The target is an IstB domain ATP-binding protein from Cellulosilyticum, or possibly one domain of it: MKNSPSNCPKCKGMGWILDVGTNTASKCVCYEEMVQSNRLKFAMIPDEFKNLTVNSFDTSIYSNNQKEIAIRAKRIVGGYINNFEEMQQQGKGLFFFSKSRGSGKTRLAVSTGNALIMHKSQRVRFITTLDLLSKIKETYSNSDEYTEQSLLNEFYEIPVLILDDIGTENVSPWVTEIFFKLLDTRMTYRRITIITSNLSIEDLKHDERIKSRLRRMTITIDMPNEDIRRKLGTEENNDLINRLIGGL

The starting binder is a nanobody of 121 residues: QVQLQESGGGLVQPGGSLRLSCAASGRSFRFNDMSWFRQAPGKEREFVAVAPWLGGGTFYADSVQGRFTVSRDDAKNTVYLQMNSLKPEDTAVYYCAIDESIGRKPKYDYWGQGTQVTVSA

The two are predicted to dock like this:
């Protein structure tokens, strides 16, 4: 990324200011805006979700009492972001739960990640559970064992990790040990872990070591038990059909 | 347990070049800003350069701008300082430091022991 040489009068586009009183460099007030695009790209958030904000999470699409659950979830996320410094000091992430697979869990989790990047200068990474396991398995086809450790060290150290769709994996001793090492290390370092699942912590098929860590390192947010992805897909197709019939 | 180890210092003539390295151990710092400082005899320690983790580009003190280049190799957990067109005023002990902050004000909890750079005829 190139800095614009004259965009900010305080730093002349450098993003940094020399602090004569402490003989250090500090980030300019404009730094956040200057680097946000790169931080969003680093997050590896799917293109369909990259522009989501907490405010853009539409609660009106949910039916009746499910709408109230969505409104509460959105409000809790807003409060979490506003109080993020305290949550980070405690190492408290979020666990988005709903039995419905299309309930908006990932949308709200990603909206949270985007807000942390834009408003709290956070370093965020998104990955699905299956993609994480696949990446680890790929290191085994190399004879270089420290490549696995290098990959795991990256995930241990990312300040905010969104781990999407836990509970879809086939549980094996190997999977359980990977998750335990990841969660235990991140809990010990007080890193923020945001998780989505269609299973409650209690219903996960992993052993109690994993469940205990999840209870300690996350705040559960109940999501509506309604498949809005199917509902939106049906409405979109109906709109397209009407346009084709009308010759548009 | 975290340790920073600088190397690459030495004696050099004015106009010469040196490349400093700072290897970090104990944990990965790929998601932290890495900085160089220096301290000349009788003076307070001063900022030299910073290699941000992501975005923003590198930043330098006015006295070294255009002559020094900071870079990093995250796979080796190492930050470098390429020093060109060295002047006697650059004589100092050079330290690397890791910024633990997430805000605008830096927080340097980890420092190396330093490497001496001497520029004289």
């Amino acid at each position: 990324m190139k800095n614009s040489p004259s965009n900010c009068p305080k730093c002349k586009g450098m993003g940094w200011i020399l602090d004569v009183g402490t003989n250090t460099a500090s980030k300019c007030v404009c730094y956040e805006e200057m680097v946000q695009s790169n931080r969003l790209k680093f997050a590896m958030i799917p293109d369909e979700f990259k522009n989501l904000t907490v405010n853009s999470f539409d609660t009106s699409i949910y039916s009746n009492n499910q709408k109230e659950i969505a409104i509460r979830a959105k409000r809790i996320v807003g409060g979490y972001i506003n109080n993020f410094e305290e949550m980070q000091q405690q190492g408290k992430g979020l666990f988005f739960f709903s039995k419905s697979r299309g309930s908006g869990k990932t949308r709200l989790a990603v909206s949270t990640g985007n807000a942390l990047i834009m408003h709290k200068s956070q370093r965020v990474r998104f990955i699905t559970t299956l993609d994480l396991l696949s990446k680890i398995k790929e290191t085994y086809s190399n004879s270089d064992e420290y490549t696995e450790q290098s990959l795991l060290n990256e995930f241990y150290e990312i300040p905010v990790l969104i781990l999407d769709d836990i509970g879809t994996e086939n549980v094996s001793p190997w999977v359980t040990e990977i998750f335990f090492k990841l969660l235990d290390t991140r809990m010990t370092y007080r890193r923020i872990t945001i998780i989505t699942s269609n299973l409650s912590i209690e219903d996960l098929k992993h052993d109690e070591r994993i469940k205990s860590r999840l209870r300690r390192m996350t705040i559960t947010i109940d999501m509506p038990n309604e498949d809005i992805r199917r509902k939106l897909g049906t409405e979109e197709n109906n709109d397209l059909i009407n346009r084709l019939i009308g010759g548009l | 347990q975290v340790q920073l180890q600088e190397s690459g210092g030495g004696l050099v003539q004015p106009g010469g070049s040196l490349r400093l390295s700072c290897a970090a151990s104990g944990r990965s710092f790929r998601f932290n800003d890495m900085s160089w400082f220096r301290q000349a005899p009788g003076k307070e320690r001063e900022f030299v350069a910073v290699a941000p983790w992501l975005g923003g580009g590198t930043f330098y003190a006015d006295s070294v701008q255009g002559r020094f280049t900071v870079s990093r190799d995250d796979a080796k957990n190492t930050v470098y300082l390429q020093m060109n067109s060295l002047k006697p005023e650059d004589t100092a002990v050079y330290y690397c430091a890791i910024d633990e902050s997430i805000g605008r004000k830096p927080k340097y909890d980890y420092w190396g022991q330093g490497t001496q750079v001497t520029v004289s005829a």

The site has a strand side, including target residues Trp16, Leu18 and Asn23 to Lys27, and a helical side, including Val35, Asn38, Arg39, Phe42, Asn153, Glu154 and Glu157, with Arg123 on a nearby strand. The binder meets the first with its framework and parts of all three variable loops (CDRs), and the second with CDR1 and CDR2. Residues are numbered sequentially along each chain, without an antibody numbering scheme.

All the complexes here are modeled, so structures and binding outcomes alike are predictions. Each variant is made from, and compared with, the best design so far, called the baseline.

## Variant 1: R30Y/G55L

If R30Y/G55L is made, binding to the target is likely to be poorer. In the baseline, binder Arg30 only grazes target Glu154, and binder Gly55 lies lightly against target Tyr31, Val35 and Asn38. Both mutations bring bulky, uncharged groups to these marginal contacts. The variant cannot be placed reliably on the target, so the cause is unclear, and the starting design remains the baseline.

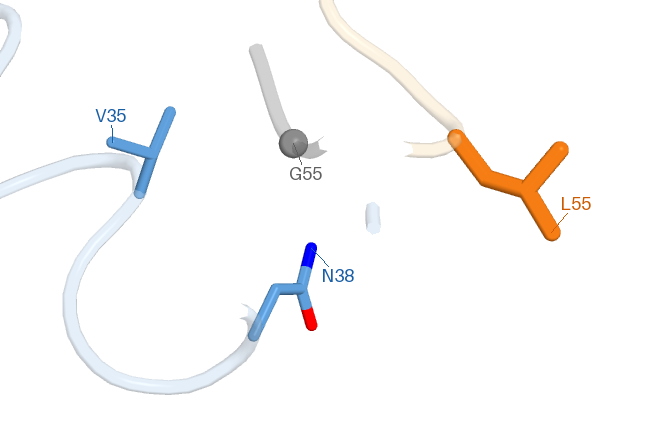
G55L near target Val35 and Asn38, with the variant laid onto the baseline pose, the old side chain in gray, the new one in orange and target residues in blue. Throughout, dashed lines are the polar contacts of just the one model drawn; some don't hold up in repeat predictions, and the text doesn't count them.

## Variant 2: F31Y/L54T

In this model, F31Y/L54T appears to leave the binder far worse at binding the target. Binder Phe31 normally nestles against target Phe42, Glu157, Ile158 and Pro159, while binder Leu54 rests on target Asn38, Arg39 and Phe42. Each mutation brings a hydroxyl toward the greasy surface around Phe42, and burying one without a partner is costly. That is only an inference, since no dependable pose emerges. Neither mutation is kept.

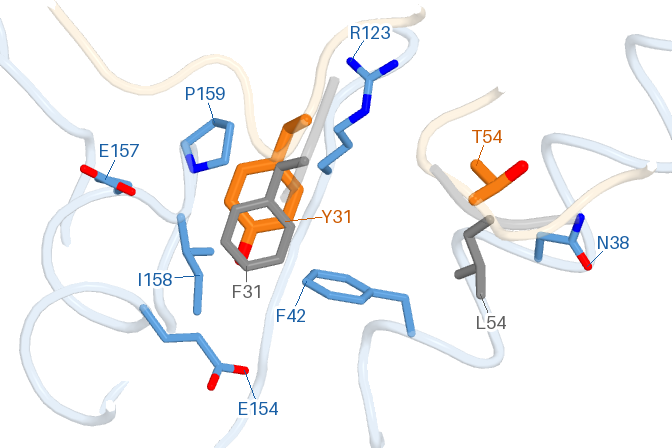
F31Y/L54T among target Asn38, Phe42, Arg123, Glu157, Ile158 and Pro159.

## Variant 3: S28R/P52H/L54A/G103T

Computed for S28R/P52H/L54A/G103T: much weaker binding to the target. Binder Ser28 and Gly103 have little contact to lose, but Pro52 sits against target Trp16 and Leu54 against the helical side. Alanine removes most of the leucine's nonpolar surface, and histidine gives up the backbone restraint of proline. Either could matter, though four mutations and an uncertain pose leave the blame unassigned. The baseline stands.

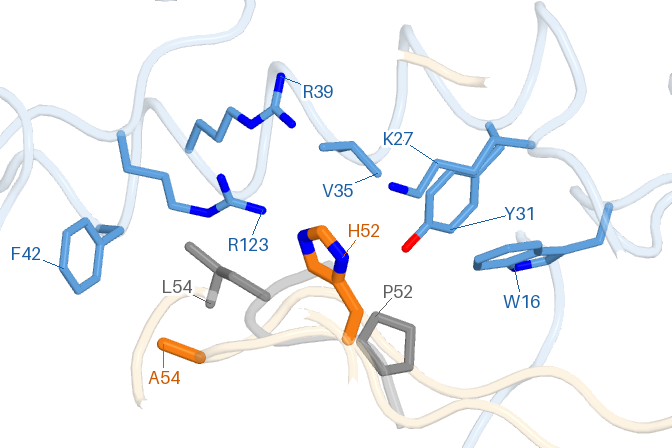
L54A and P52H, with target residues including Trp16, Val35, Arg39 and Phe42.

## Variant 4: G56D/R104G

Swap in G56D/R104G and the nanobody is predicted to end up a far weaker binder. Binder Gly56 only skims the target, whereas binder Arg104 pairs its backbone with that of target Lys27 and lies against Lys27 and Val29. Glycine can still form backbone hydrogen bonds, but it has no side chain to pack and may loosen CDR3. With no trustworthy pose, the aspartate's part is unknown, and the pair is set aside.

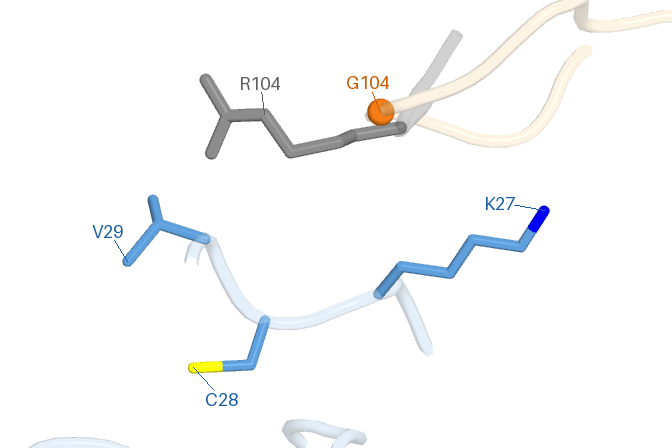
R104G beside target Lys27, Cys28 and Val29.

## Variant 5: R30Y/I102N

If R30Y/I102N is made, binding is expected to be much poorer. Binder Arg30 is barely in contact with target Glu154, and binder Ile102 just brushes target Gln88, Ser121 and Gln122. Such faint contacts do not explain so large a drop, and the variant's placement is unresolved. R30Y has now been in two rejected variants, though never alone.

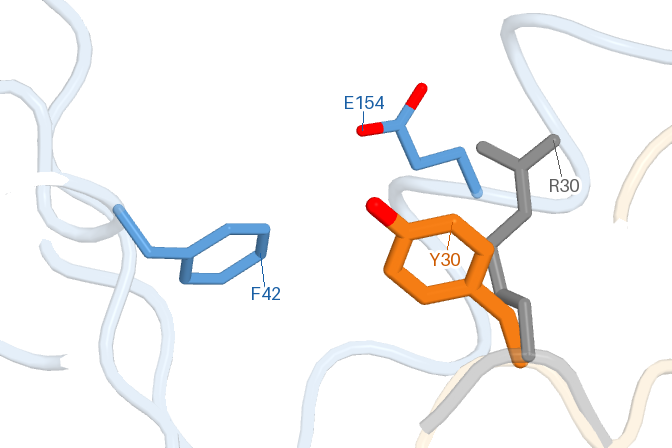
R30Y laid onto the baseline pose, near target Phe42 and Glu154.

## Variant 6: G56R/G57D

In this model, G56R/G57D appears to make the binder much worse at binding the target. Binder Gly56 sits at the edge of target Met14, Tyr31, Met34 and Val35, and binder Gly57 at the edge of Trp16. No convincing complex forms with the charged replacements. An arginine may be unwelcome near target Arg39 and Arg123, or the loop may need the flexibility of Gly57. The baseline is unchanged.

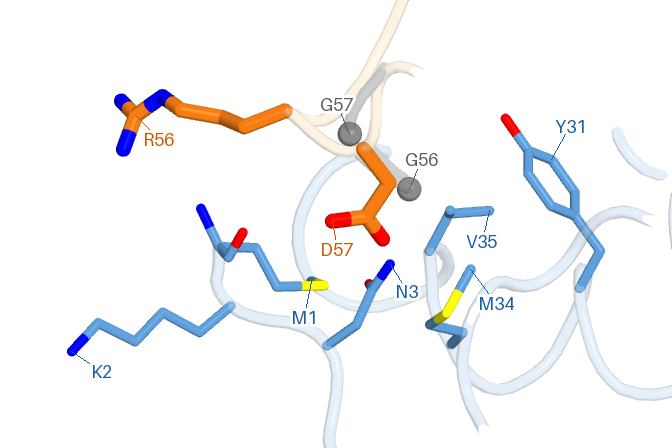
G56R/G57D laid onto the baseline pose, with target residues including Tyr31, Met34 and Val35.

## Variant 7: W53G/R104S

Computed for W53G/R104S: weaker binding to the target. Binder Trp53 leans on target Phe42 and Arg123, and binder Arg104 on target Lys27 and Val29. Both side chains are cut back drastically, and the variant has no well-defined position on the target. Lost packing at either place is a plausible cause, and neither mutation goes forward.

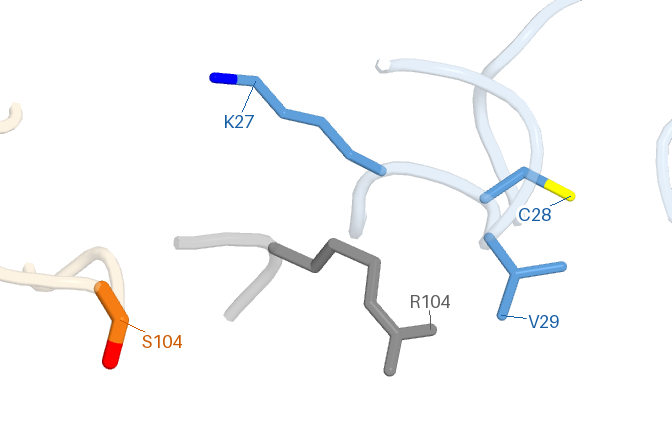
R104S laid onto the baseline pose, next to target Lys27, Cys28 and Val29.

## Variant 8: R27K/F31L

Swap in R27K/F31L and the prediction is a weaker binder. Binder Arg27 lies close to the like charge of target Arg191, and lysine keeps that charge. Leucine keeps binder position 31 hydrophobic but lacks the broad, flat ring that meets target Phe42, Ile158 and Pro159. Shape may therefore matter here, although the new contacts are too uncertain to read. The starting design is still the baseline.

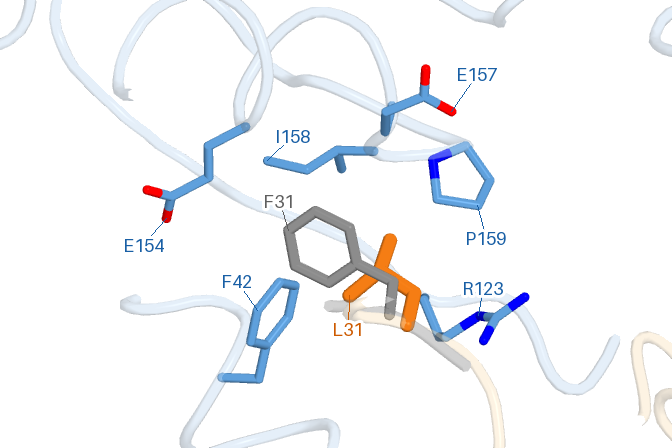
F31L among target Phe42, Arg123, Glu154, Glu157, Ile158 and Pro159.

## Variant 9: R27K/S28N/V50Y/P52F

If R27K/S28N/V50Y/P52F is made, predicted binding is far poorer. The CDR1 mutations are chemically mild and fall at the rim of the interface. Binder Val50 and Pro52, however, are compact residues already pressed against target Trp16, and aromatic rings in their place could crowd it. The model offers no reliable pose to confirm this, and all four mutations are dropped.

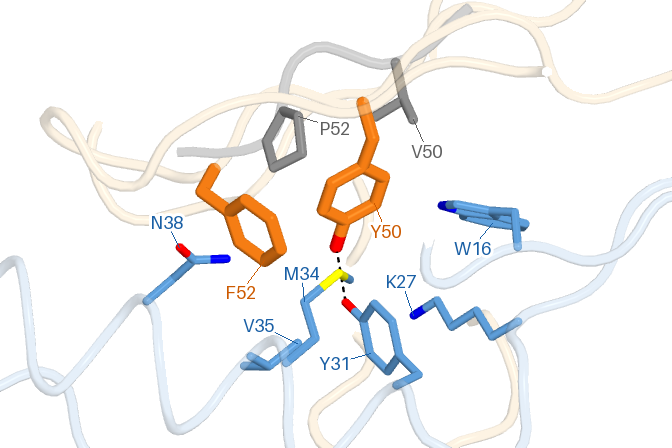
P52F and V50Y, with target residues including Trp16, Lys27 and Tyr31.

## Variant 10: W53P/G56D

In this model, W53P/G56D appears to leave the binder better at binding the target. Where glycine hardly touched, binder Asp56 packs against target Val35 and forms salt bridges with Arg39 and Arg123. Binder Pro53 keeps the tryptophan's contact with target Arg123 but not with Phe42. Elsewhere, binder Arg30 settles onto target Glu154 and binder Phe59 onto target Ile17, while binder Phe31 loses its backbone hydrogen bond to Arg123 and binder Leu54 leaves Asn38 and Arg39.

Pairing a carboxylate with the target's arginines is a plausible source of the gain, but the proline's share cannot be separated. Since G56D was also in variant 4, suspicion there shifts toward R104G. W53P/G56D enters the baseline.

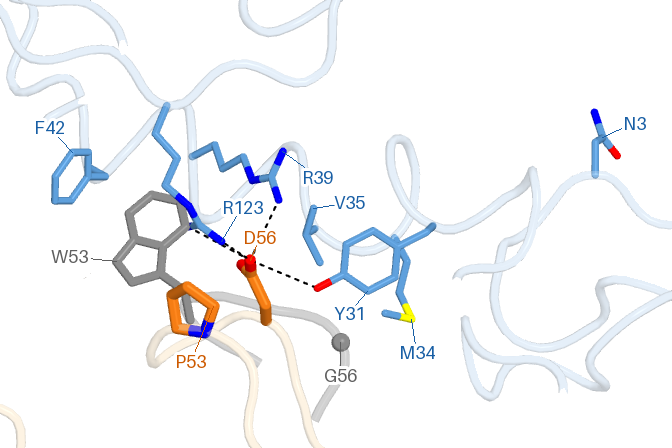
W53P/G56D, with target residues including Val35, Arg39, Phe42 and Arg123.

## Variant 11: D56T/R104Y

Computed for D56T/R104Y: much weaker binding than the new baseline. A neutral threonine at binder position 56 cannot form salt bridges with target Arg39 and Arg123. At position 104, a rigid ring replaces the flexible chain lying along target Lys27 and Val29. The model cannot settle on a pose, perhaps because both sides of the site are disturbed together. Binder Asp56 and Arg104 stay.

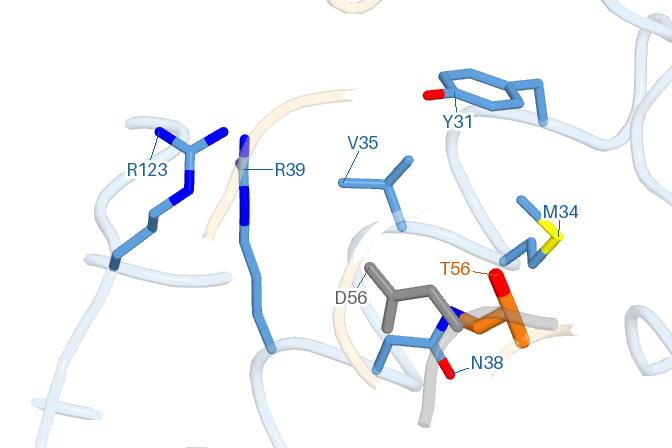
D56T near target Tyr31, Val35, Arg39 and Arg123.

## Variant 12: S28T/R30I

Swap in S28T/R30I and the nanobody is modeled as a stronger binder. Binder Ser28, which in this baseline rests on target Glu157, becomes a threonine resting on Asn153. Binder Ile30 keeps the arginine's contact with target Glu154 and also reaches Asn153. The arginine was packing there with no salt bridge, so compact branched side chains may fit this helix better despite its acidic residues. Both mutations join the baseline, and they share the credit.

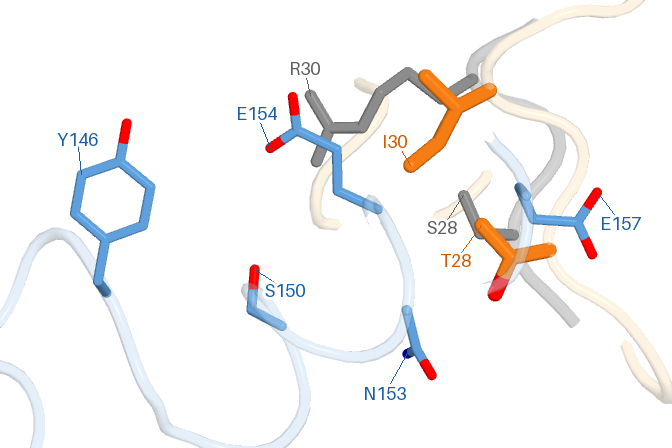
S28T/R30I against target Tyr146, Ser150, Asn153, Glu154 and Glu157.

## Variant 13: F31W/Y108P

If F31W/Y108P is made, binding is expected to be poorer. Binder Trp31 keeps the phenylalanine's contacts with target Phe42, Arg123, Glu154, Glu157, Ile158 and Pro159, and adds a hydrogen bond to the Glu154 backbone. Binder Tyr108 lies against target Thr24, whereas Pro108 makes no consistent contact. That loss, or a distorted CDR3, may outweigh the new bond, but the larger ring could also be a strained fit. Neither mutation is retained.

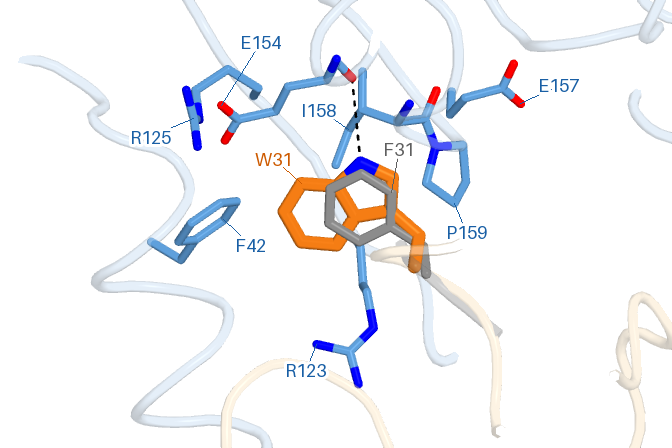
F31W among target Phe42, Arg123, Glu154, Glu157, Ile158 and Pro159.

## Variant 14: F31L/R104Y

In this model, F31L/R104Y appears to leave the binder far worse at binding. The variant gives up both the ring against target Phe42 and the arginine along target Lys27 and Val29, and it finds no credible placement. Each mutation has already fared badly with a different partner, which suggests, without proving, that both original residues matter. The baseline keeps them.

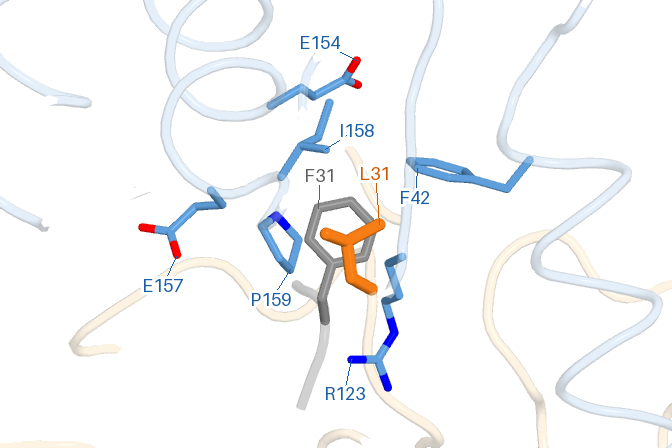
F31L with target Phe42, Arg123, Glu154, Glu157, Ile158 and Pro159.

## Variant 15: T28Y/L54F/G55P/K105T

Computed for T28Y/L54F/G55P/K105T: tighter binding to the target. Binder Leu54 no longer has a stable contact in the baseline, but Phe54 reaches target Phe42. Binder Pro55 trades the glycine's backbone hydrogen bond to target Asn38 for packing against Asn38, Arg39 and Phe42, and binder Asp56 gains a hydrogen bond to target Tyr31. Binder Tyr28 stays on target Asn153, and binder Thr105 just reaches target Ser26, where lysine had no lasting contact.

The contacts point to a stiffer CDR2 covering the helix more fully, though no mutation is tested alone. All four are carried forward.

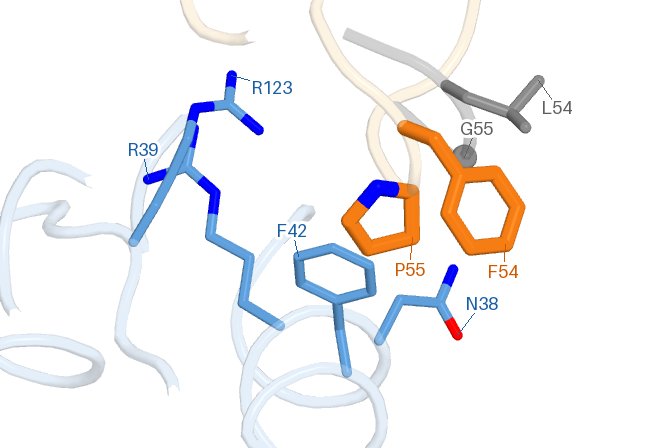
G55P and L54F beside target Asn38, Arg39, Phe42 and Arg123.

## What this target wants from a binder

The best design overall is variant 15, which carries S28Y/R30I/W53P/L54F/G55P/G56D/K105T relative to the start: QVQLQESGGGLVQPGGSLRLSCAASGRYFIFNDMSWFRQAPGKEREFVAVAPPFPDGTFYADSVQGRFTVSRDDAKNTVYLQMNSLKPEDTAVYYCAIDESIGRTPKYDYWGQGTQVTVSA

It is predicted to bind far better than the starting nanobody, with moderate confidence in the modeled interface.

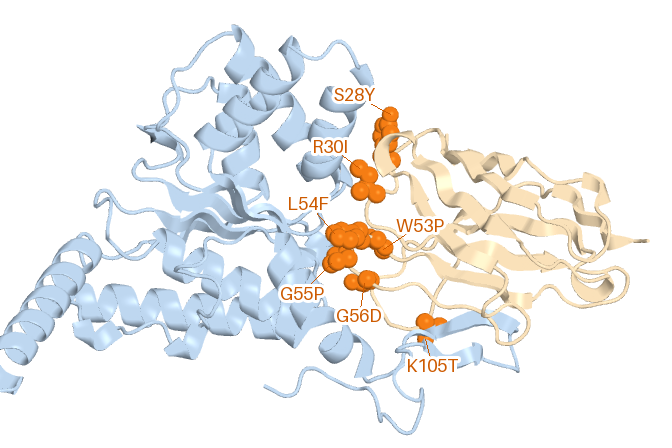
The whole final complex, with the target in pale blue, the binder in pale orange and the side chains that differ from the start as orange spheres.

On the helical side, the predictions favor nonpolar rings around target Phe42: phenylalanine at binder positions 31 and 54, and proline at 55. They favor aspartate at binder position 56, facing target Arg39 and Arg123, together with proline at 53. Near target Asn153 they favor uncharged packing, from isoleucine at binder position 30 and threonine or tyrosine at 28.

On the strand side, the favored designs keep their original anchors. Binder Arg104 lies along target Lys27 and Val29, binder Asp33 pairs with the charge of Lys27, and compact binder Val50 meets target Trp16. Binder Phe37, Phe47, Phe59 and Tyr108 cover the strands with aromatic rings. The case for Asp33 and these phenylalanines rests on contacts alone, as they are never mutated.

The predictions argue against replacing binder Phe31 or Arg104, enlarging positions 50 and 52, shrinking 54, or placing tyrosine at 30, arginine or threonine at 56, or proline at 108. Every one of these mutations comes with others, so the warnings are firmest at positions 31 and 104, where several different replacements all accompany weaker predicted binding.